A helical minibinder at a mixed apolar and polar site on an ABM domain-containing protein

The target is an ABM domain-containing protein from Pseudomonadota, and the site considered here poses a mixed chemical problem. Apolar methionine, alanine, valine and tryptophan side chains lie beside threonines, glutamines, a histidine and two arginines, with glycines between them. A binder has to cover the greasy parts without burying the polar groups unsatisfied, and it has to live with the positive charge of the arginines. Structures and outcomes alike are computed here, not measured, so whether any of these designs binds is unknown.

Target sequence: MTEAIEVTTFRLNGRSCAEFVAANADIDAWLRRQPGFLSRRIAERDDGTIVDVLIWASAEAGRNAAGGIMTEMGQSPVHTMIDQRTVDWTVAPVRHSIV
Starting design, 93 residues: DEERRRRRREKIIKLLEFLFNFLKTIPDYDKILVDELEEAYEEFKNKEEDDEEIVEEIIEFIEEAIEELEENGLNRAAFLVEQILEAIEEILD

Structure prediction before any mutation:
Amino acid sequence: MTEAIEVTTFRLNGRSCAEFVAANADIDAWLRRQPGFLSRRIAERDDGTIVDVLIWASAEAGRNAAGGIMTEMGQSPVHTMIDQRTVDWTVAPVRHSIV
Amino acid sequence: DEERRRRRREKIIKLLEFLFNFLKTIPDYDKILVDELEEAYEEFKNKEEDDEEIVEEIIEFIEEAIEELEENGLNRAAFLVEQILEAIEEILD
């Protein structure tokens, strides 16, 4: 089974990265309950672009979680903080990893 | 039975609330379509019995929303709205 990386980049709707991170408390708890969730890193570029990186045990695990985030966590404020026009969403199999 | 139908309605209403709140935050989105969806949602929420015509209208508005989001390159948003639609259709099945 091959790990997968999910990378999402976006700008926020007039909100800070710190506000976005705080709003993710519910999402982080939800993610820990998803089968195959391994890790998450939220980074901020110099221009304010958020780089949200998740590692999944498999691409299937990532797809299943993506399929549930709106229906199960639709009340989360994170969905409205993201400027949807700026979103770039990529899922790819991990081909090399070191720790 | 009546309790099962009531629980199904509550799930659909919750999903529609998620959808409406999500769509209205997308600044370039079609305001007329969002207003029509909100009107249909309020009508569905306020009725005590299922109305197939209202449900069909809601599904058609959601399908239009997905198409418009895709046409404007908002593919992640379209995917999320599609997941809501699939969940509603599953409940109705």

In the starting model, binder helix 1 and helix 4, with the loops that follow helix 1 and precede helix 4, supply the contacts. Each variant below is compared with the template, meaning the best design so far, and its edits are carried forward only if it replaces that template.

The first variant carries Leu74→Ile/Leu80→Gln. It comes out ahead in the prediction and becomes the template. Binder Leu74, in the loop before helix 4, touches target Gln84 and Arg85; Ile74 keeps only Gln84. On helix 4, Leu80 rests on target Met70, and Gln80 keeps that contact while its side chain hydrogen-bonds to the backbone of Ala66. Binder Arg76 also reaches Thr8, and Phe79 reaches Arg63. A polar side chain that still covers Met70 probably suits this mixed patch, though the two edits are not separated.

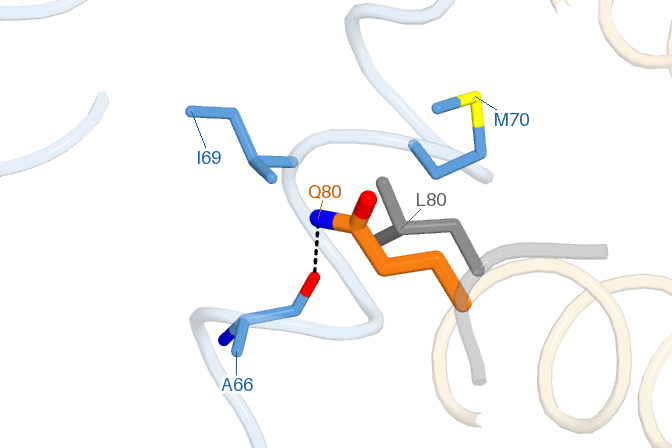
Leu80→Gln near target Ala66, Ile69 and Met70, with the old side chain in gray, the new one in orange and the target residues in blue. Here and below, any dashes link polar atoms that lie close in one sampled model; the text follows the consensus of the predictions, so the two can differ.

The next variant combines Phe18→Asn/Tyr29→Phe/Arg76→Asn. Computed binding goes down by a large margin, and the template stays. Phe18, on helix 1, lies against target Thr71, Gly74 and Gln75. Asn18 hydrogen-bonds to Gln75 and to the backbone of Met70 and Thr71, but keeps packing only against Gly74. Asn76 retains Val87 and loses Thr8 and Trp89, while position 29 has no steady contact either way. Phe79 and Gln80 also lose contacts. The likely cost is lost apolar and long-chain coverage that the new hydrogen bonds do not repay, with the blame shared among the edits.

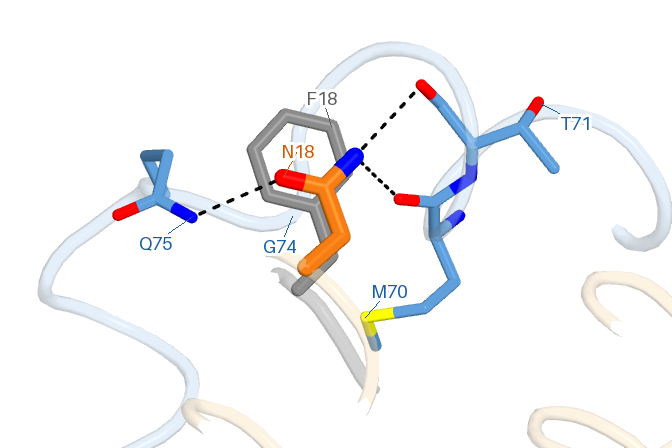
Phe18→Asn near target Met70, Thr71, Gly74 and Gln75.

Val34→Ile/Glu64→Lys follows, with one edit on helix 2 and the other on helix 3. Predicted affinity is essentially unchanged, so the template stays. Neither position has a steady target contact before or after, which fits the flat result.

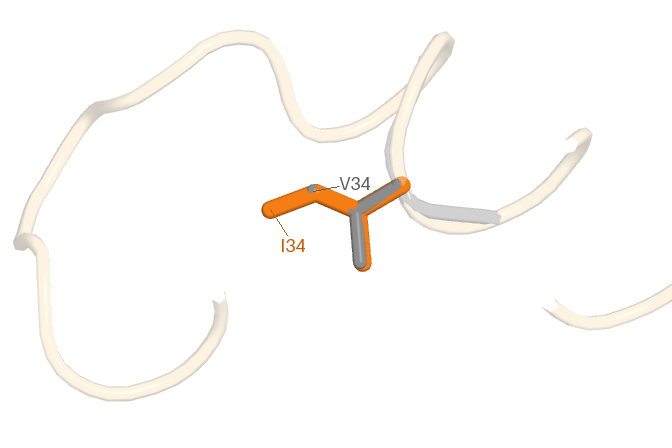
Val34→Ile, with no target residue close enough to be drawn.

Two helix 4 positions change in Arg76→Glu/Gln80→Met. This variant is expected to be a much weaker binder, and it is not carried forward. In the template, Arg76 lies along target Thr8, Val87 and Trp89, while Gln80 bonds to the Ala66 backbone and covers Met70. The model of the variant gives no reliable placement, so its new contacts cannot be read. Glu76 reverses the charge and Met80 cannot make the side-chain hydrogen bond; either change could contribute.

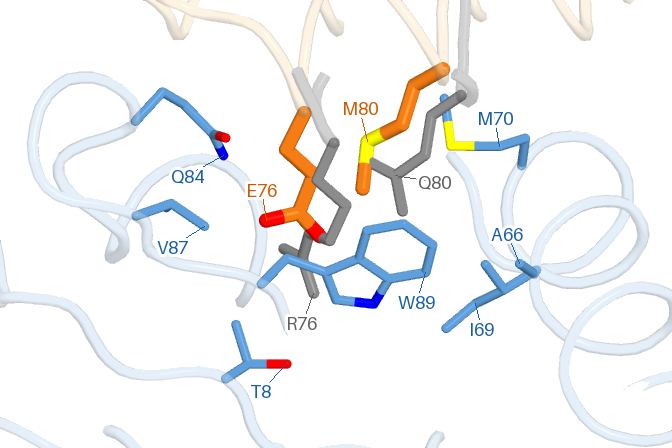
Arg76→Glu and Gln80→Met near target Thr8, Ala66, Ile69, Met70, Gln84, Val87 and Trp89.

Asn21→Lys/Arg76→Asn/Gln83→Lys comes next. It falls far behind in the prediction, leaving the template in place. Asn21 has no steady contact, Arg76 covers Thr8, Val87 and Trp89, and Gln83 sits against Gly67. Again the variant's pose is too uncertain to interpret. The short Asn76 cannot span what arginine spans, which may matter, but the three edits are inseparable.

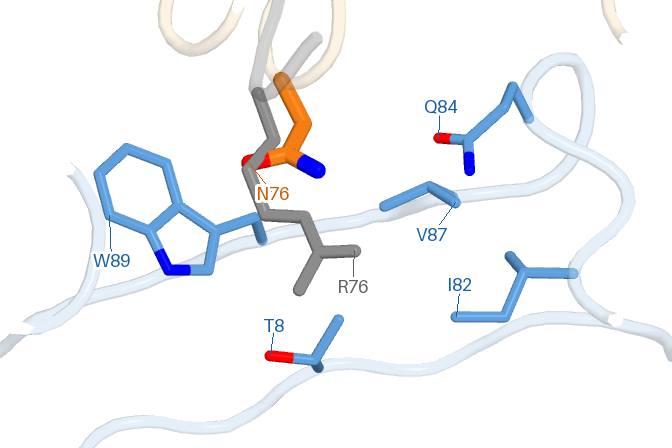
Arg76→Asn near target Thr8, Ile82, Gln84, Val87 and Trp89.

Pro27→Gln/Arg76→Met pairs a loop edit with one on helix 4. The outcome is level with the template, which is retained. Pro27 packs against target Arg85, whereas Gln27 meets it through a backbone hydrogen bond. Met76 gives up Thr8 but still covers Val87 and Trp89. Phe18 shifts as well, trading Thr71 and Gln75 for Met70 and His79. A long, flexible, uncharged side chain seems able to cover much of the apolar surface that Arg76 covers.

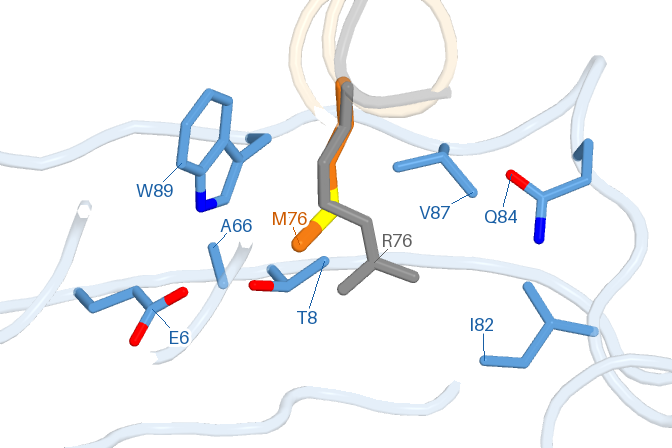
Arg76→Met near target Glu6, Thr8, Ala66, Ile82, Gln84, Val87 and Trp89.

The variant Ile74→Gln/Gln80→Leu brings a predicted loss, and the template holds. Ile74 packs against Gln84, while Gln74 makes only faint contact with Gln84 and Arg85. Leu80 still covers Met70 but lacks the hydrogen bond to the Ala66 backbone. Arg76 loses Thr8, and Phe79 exchanges Arg63 for Gly67. Weaker packing at 74 and the missing hydrogen bond at 80 are both plausible causes.

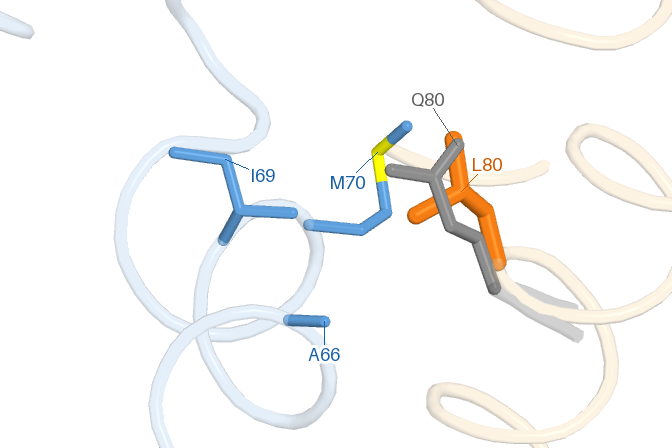
Gln80→Leu near target Ala66, Ile69 and Met70.

With Thr25→Asn/Arg76→Ile, affinity is expected to fall sharply, and neither edit is kept. Asn25, on helix 1, still touches Thr80, as Thr25 does. Ile76 still touches Val87 and Trp89, losing only Thr8. These contacts do not explain so large a drop. Ile76 is shorter than arginine or methionine, which may count against it, but Asn25 could be responsible instead.

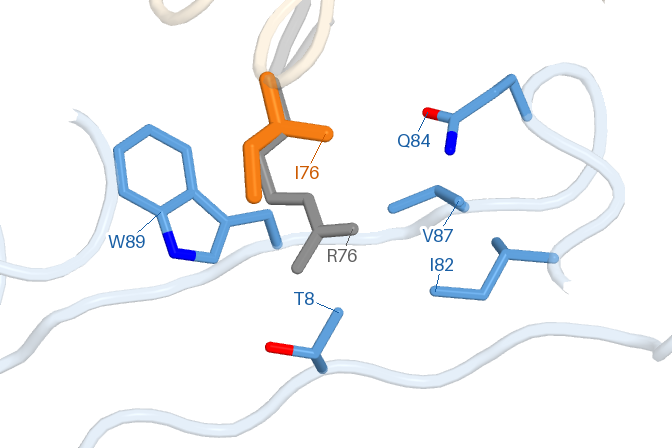
Arg76→Ile near target Thr8, Ile82, Gln84, Val87 and Trp89.

Asp1→Ser/Tyr29→Phe/Gln83→Lys touches the N-terminus, the loop after helix 1, and helix 4. This is a predicted gain, and all three edits pass into the new template. Position 1 has no steady contact before or after. Phe29 grazes Arg85, and Lys83 keeps the contact with Gly67 that Gln83 had. Phe18 moves from Thr71 and Gln75 toward Met70 and His79. The contacts do not show which edit helps.

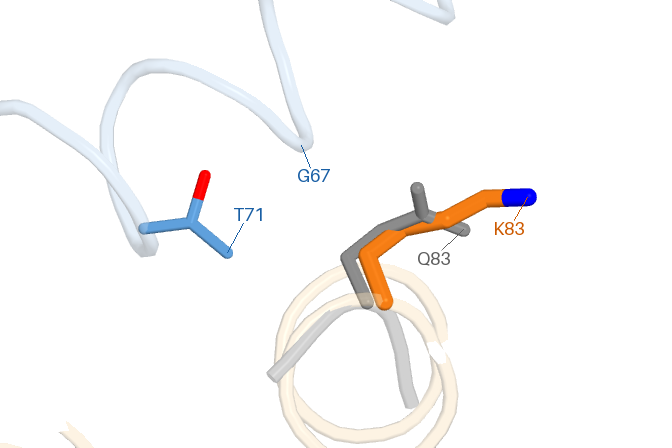
Gln83→Lys near target Gly67 and Thr71.

Leu15→Trp/Phe79→Val alters one apolar residue on each of the two contacting helices. The variant comes out far behind, and the template is unchanged. Leu15 rests on Thr71; Phe79 covers Arg63, Ala66 and Trp89. No trustworthy pose emerges for the variant. Valine is smaller than phenylalanine and lacks its ring, so lost coverage is a reasonable suspicion, although the bulkier Trp15 may also disturb the fit.

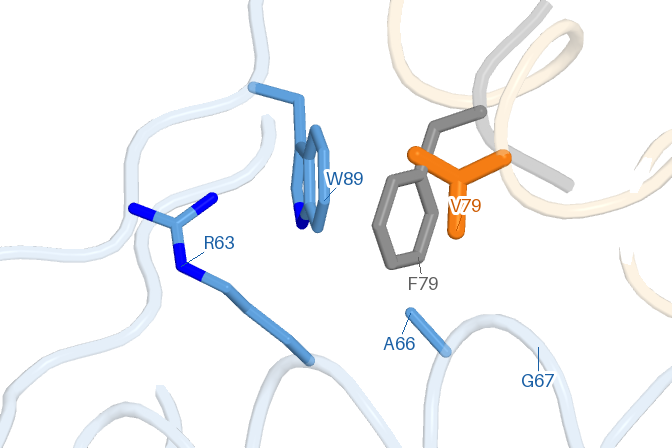
Phe79→Val near target Arg63, Ala66, Gly67 and Trp89.

In Ile74→Asp/Lys83→His, predicted binding holds steady, and the template is kept. Ile74 packs against Gln84 and Arg85; Asp74 replaces this with a salt bridge to Arg85. His83 keeps Gly67 and adds Thr71. The opposite charge at 74 may offset the lost apolar packing.

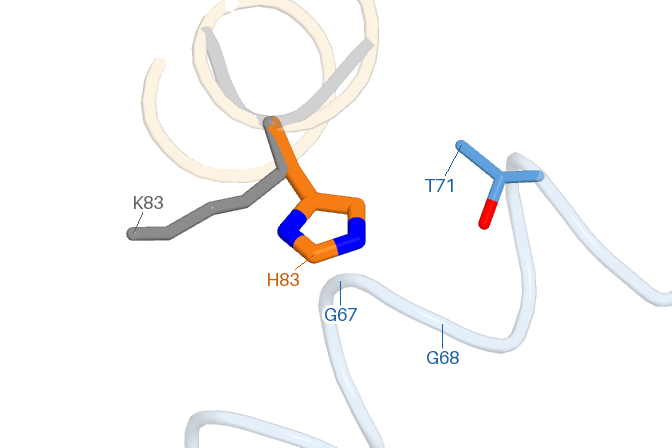
Lys83→His near target Gly67, Gly68 and Thr71.

Ile26→Asp/Phe79→Ile is expected to reduce affinity greatly, and the template stands. Ile26, in the loop after helix 1, packs against Gln84 and Arg85, and Phe79 holds Arg63, Ala66 and Trp89. The variant's placement is unreliable, so no replacement contacts can be named. Asp26 removes an apolar side chain and Ile79 removes an aromatic one; either loss could matter.

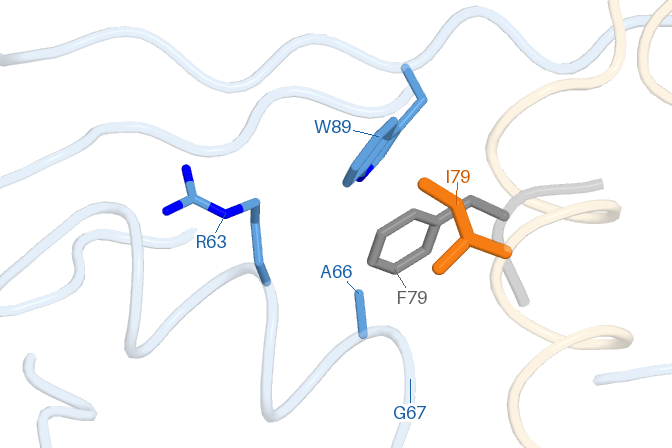
Phe79→Ile near target Arg63, Ala66, Gly67 and Trp89.

The variant Phe22→Tyr/Asn72→Asp is predicted to be a weaker binder than the template, which remains. Tyr22, on helix 1, keeps the packing of Phe22 against Met70 and Gln84 and adds a hydrogen bond to Gln84. Asp72, at helix 3, turns a faint touch on Arg85 into a salt bridge. On contacts alone this should look improved, so the listed interactions do not explain the loss.

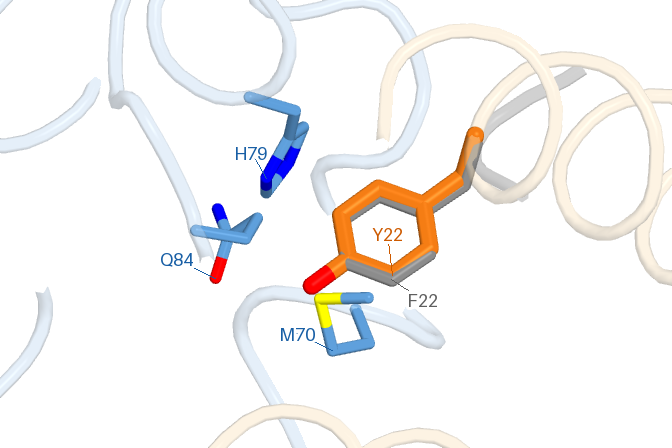
Phe22→Tyr near target Met70, His79 and Gln84.

Ile74→Val/Ala87→Ile comes out behind in the prediction and is set aside. Val74 retains Gln84 but loses Arg85, consistent with its smaller side chain. On helix 4, Ala87 only grazes Thr71, while Ile87 packs against it. The lost reach at 74 may outweigh the added contact at 87, or the larger Ile87 may fit poorly.

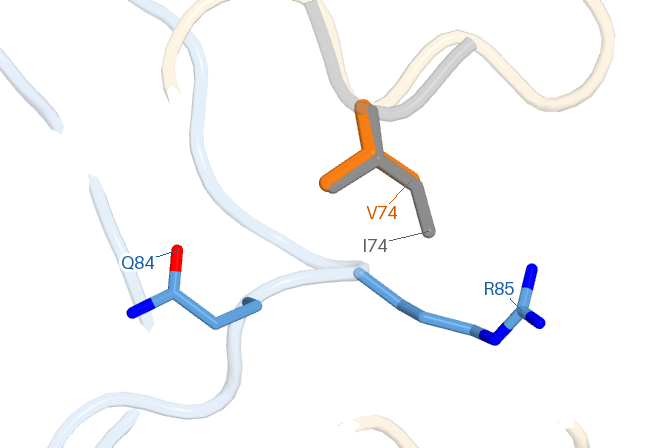
Ile74→Val near target Gln84 and Arg85.

Both edits in Phe22→Leu/Thr25→Ser lie on helix 1. Computed binding goes up, and this variant becomes the template. Leu22 still covers Met70 and Gln84, and Ser25 still touches Thr80. Phe18 regains Thr71 and Gln75 while releasing His79. Smaller side chains at 22 and 25 may let the helix settle better, but the pair is untested apart.

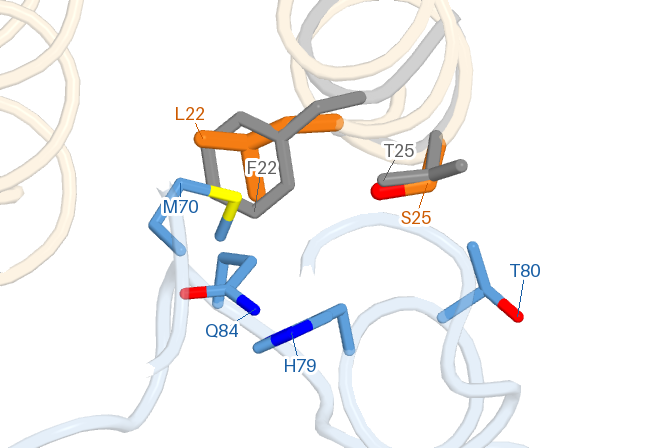
Phe22→Leu and Thr25→Ser near target Met70, His79, Thr80 and Gln84.

Phe29→Arg/Ala87→Asp puts a charge at each of two lightly contacting positions. A large predicted loss follows, and the template is retained. Arg29 loses the faint touch that Phe29 had on Arg85, and the backbone hydrogen bond from Pro27 to Arg85 disappears too. Asp87 packs against Thr71. Like charges at binder Arg29 and target Arg85 probably repel, though Asp87 may share the blame.

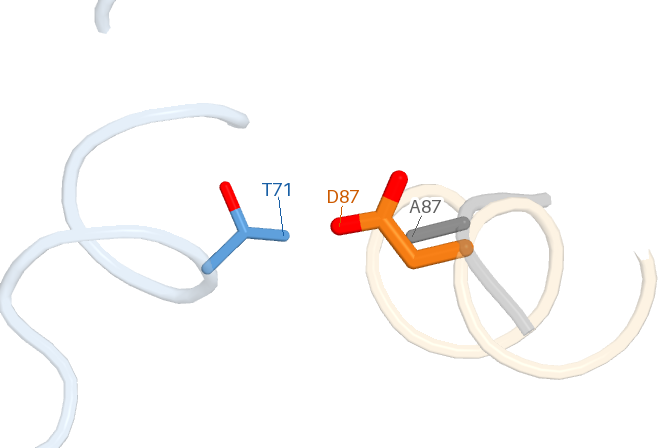
Ala87→Asp near target Thr71.

The best design overall is therefore the variant with Leu22 and Ser25, which also carries Ser1, Phe29, Ile74, Gln80 and Lys83. It is predicted to be a far stronger binder than the starting design, with a confidently modelled interface.

Final design: SEERRRRRREKIIKLLEFLFNLLKSIPDFDKILVDELEEAYEEFKNKEEDDEEIVEEIIEFIEEAIEELEENGINRAAFQVEKILEAIEEILD

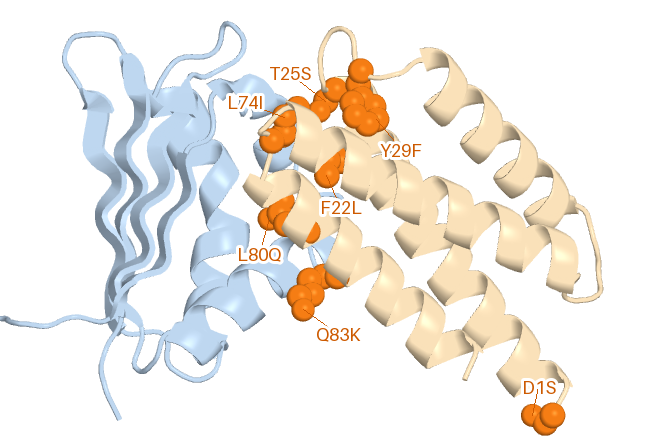
The whole final complex, with the target in pale blue, the binder in pale orange and the side chains that differ from the start as orange spheres.

Taken together, the predictions favor a binder that covers this site from helices 1 and 4 and closes its edge with the adjoining loops. On helix 4, position 79 favors phenylalanine against Arg63, Ala66 and Trp89; valine and isoleucine both accompany large losses, though each has a partner edit. Position 76 favors a long side chain along Val87 and Trp89: arginine is retained and methionine holds level, while asparagine, glutamate and isoleucine appear only in variants that fall far behind. Position 80 favors glutamine, which covers Met70 and bonds to the Ala66 backbone. Position 83 tolerates lysine or histidine beside Gly67.

On helix 1, the predictions favor apolar residues at 15, 18 and 22, with leucine at 22, and a small hydroxyl residue at 25 against Thr80. In the loops, isoleucine at 26 and 74 suits Gln84 and Arg85, and aspartate at 74 is tolerated, at least beside His83. What to avoid, with the caution that paired edits demand, is shortening position 76, removing the aromatic ring at 79, placing positive charge near Arg85, and enlarging or charging position 87. An added hydrogen bond or salt bridge is no guarantee of a gain: Asn18, Tyr22 and Asp72 all bring one, in variants that fall behind.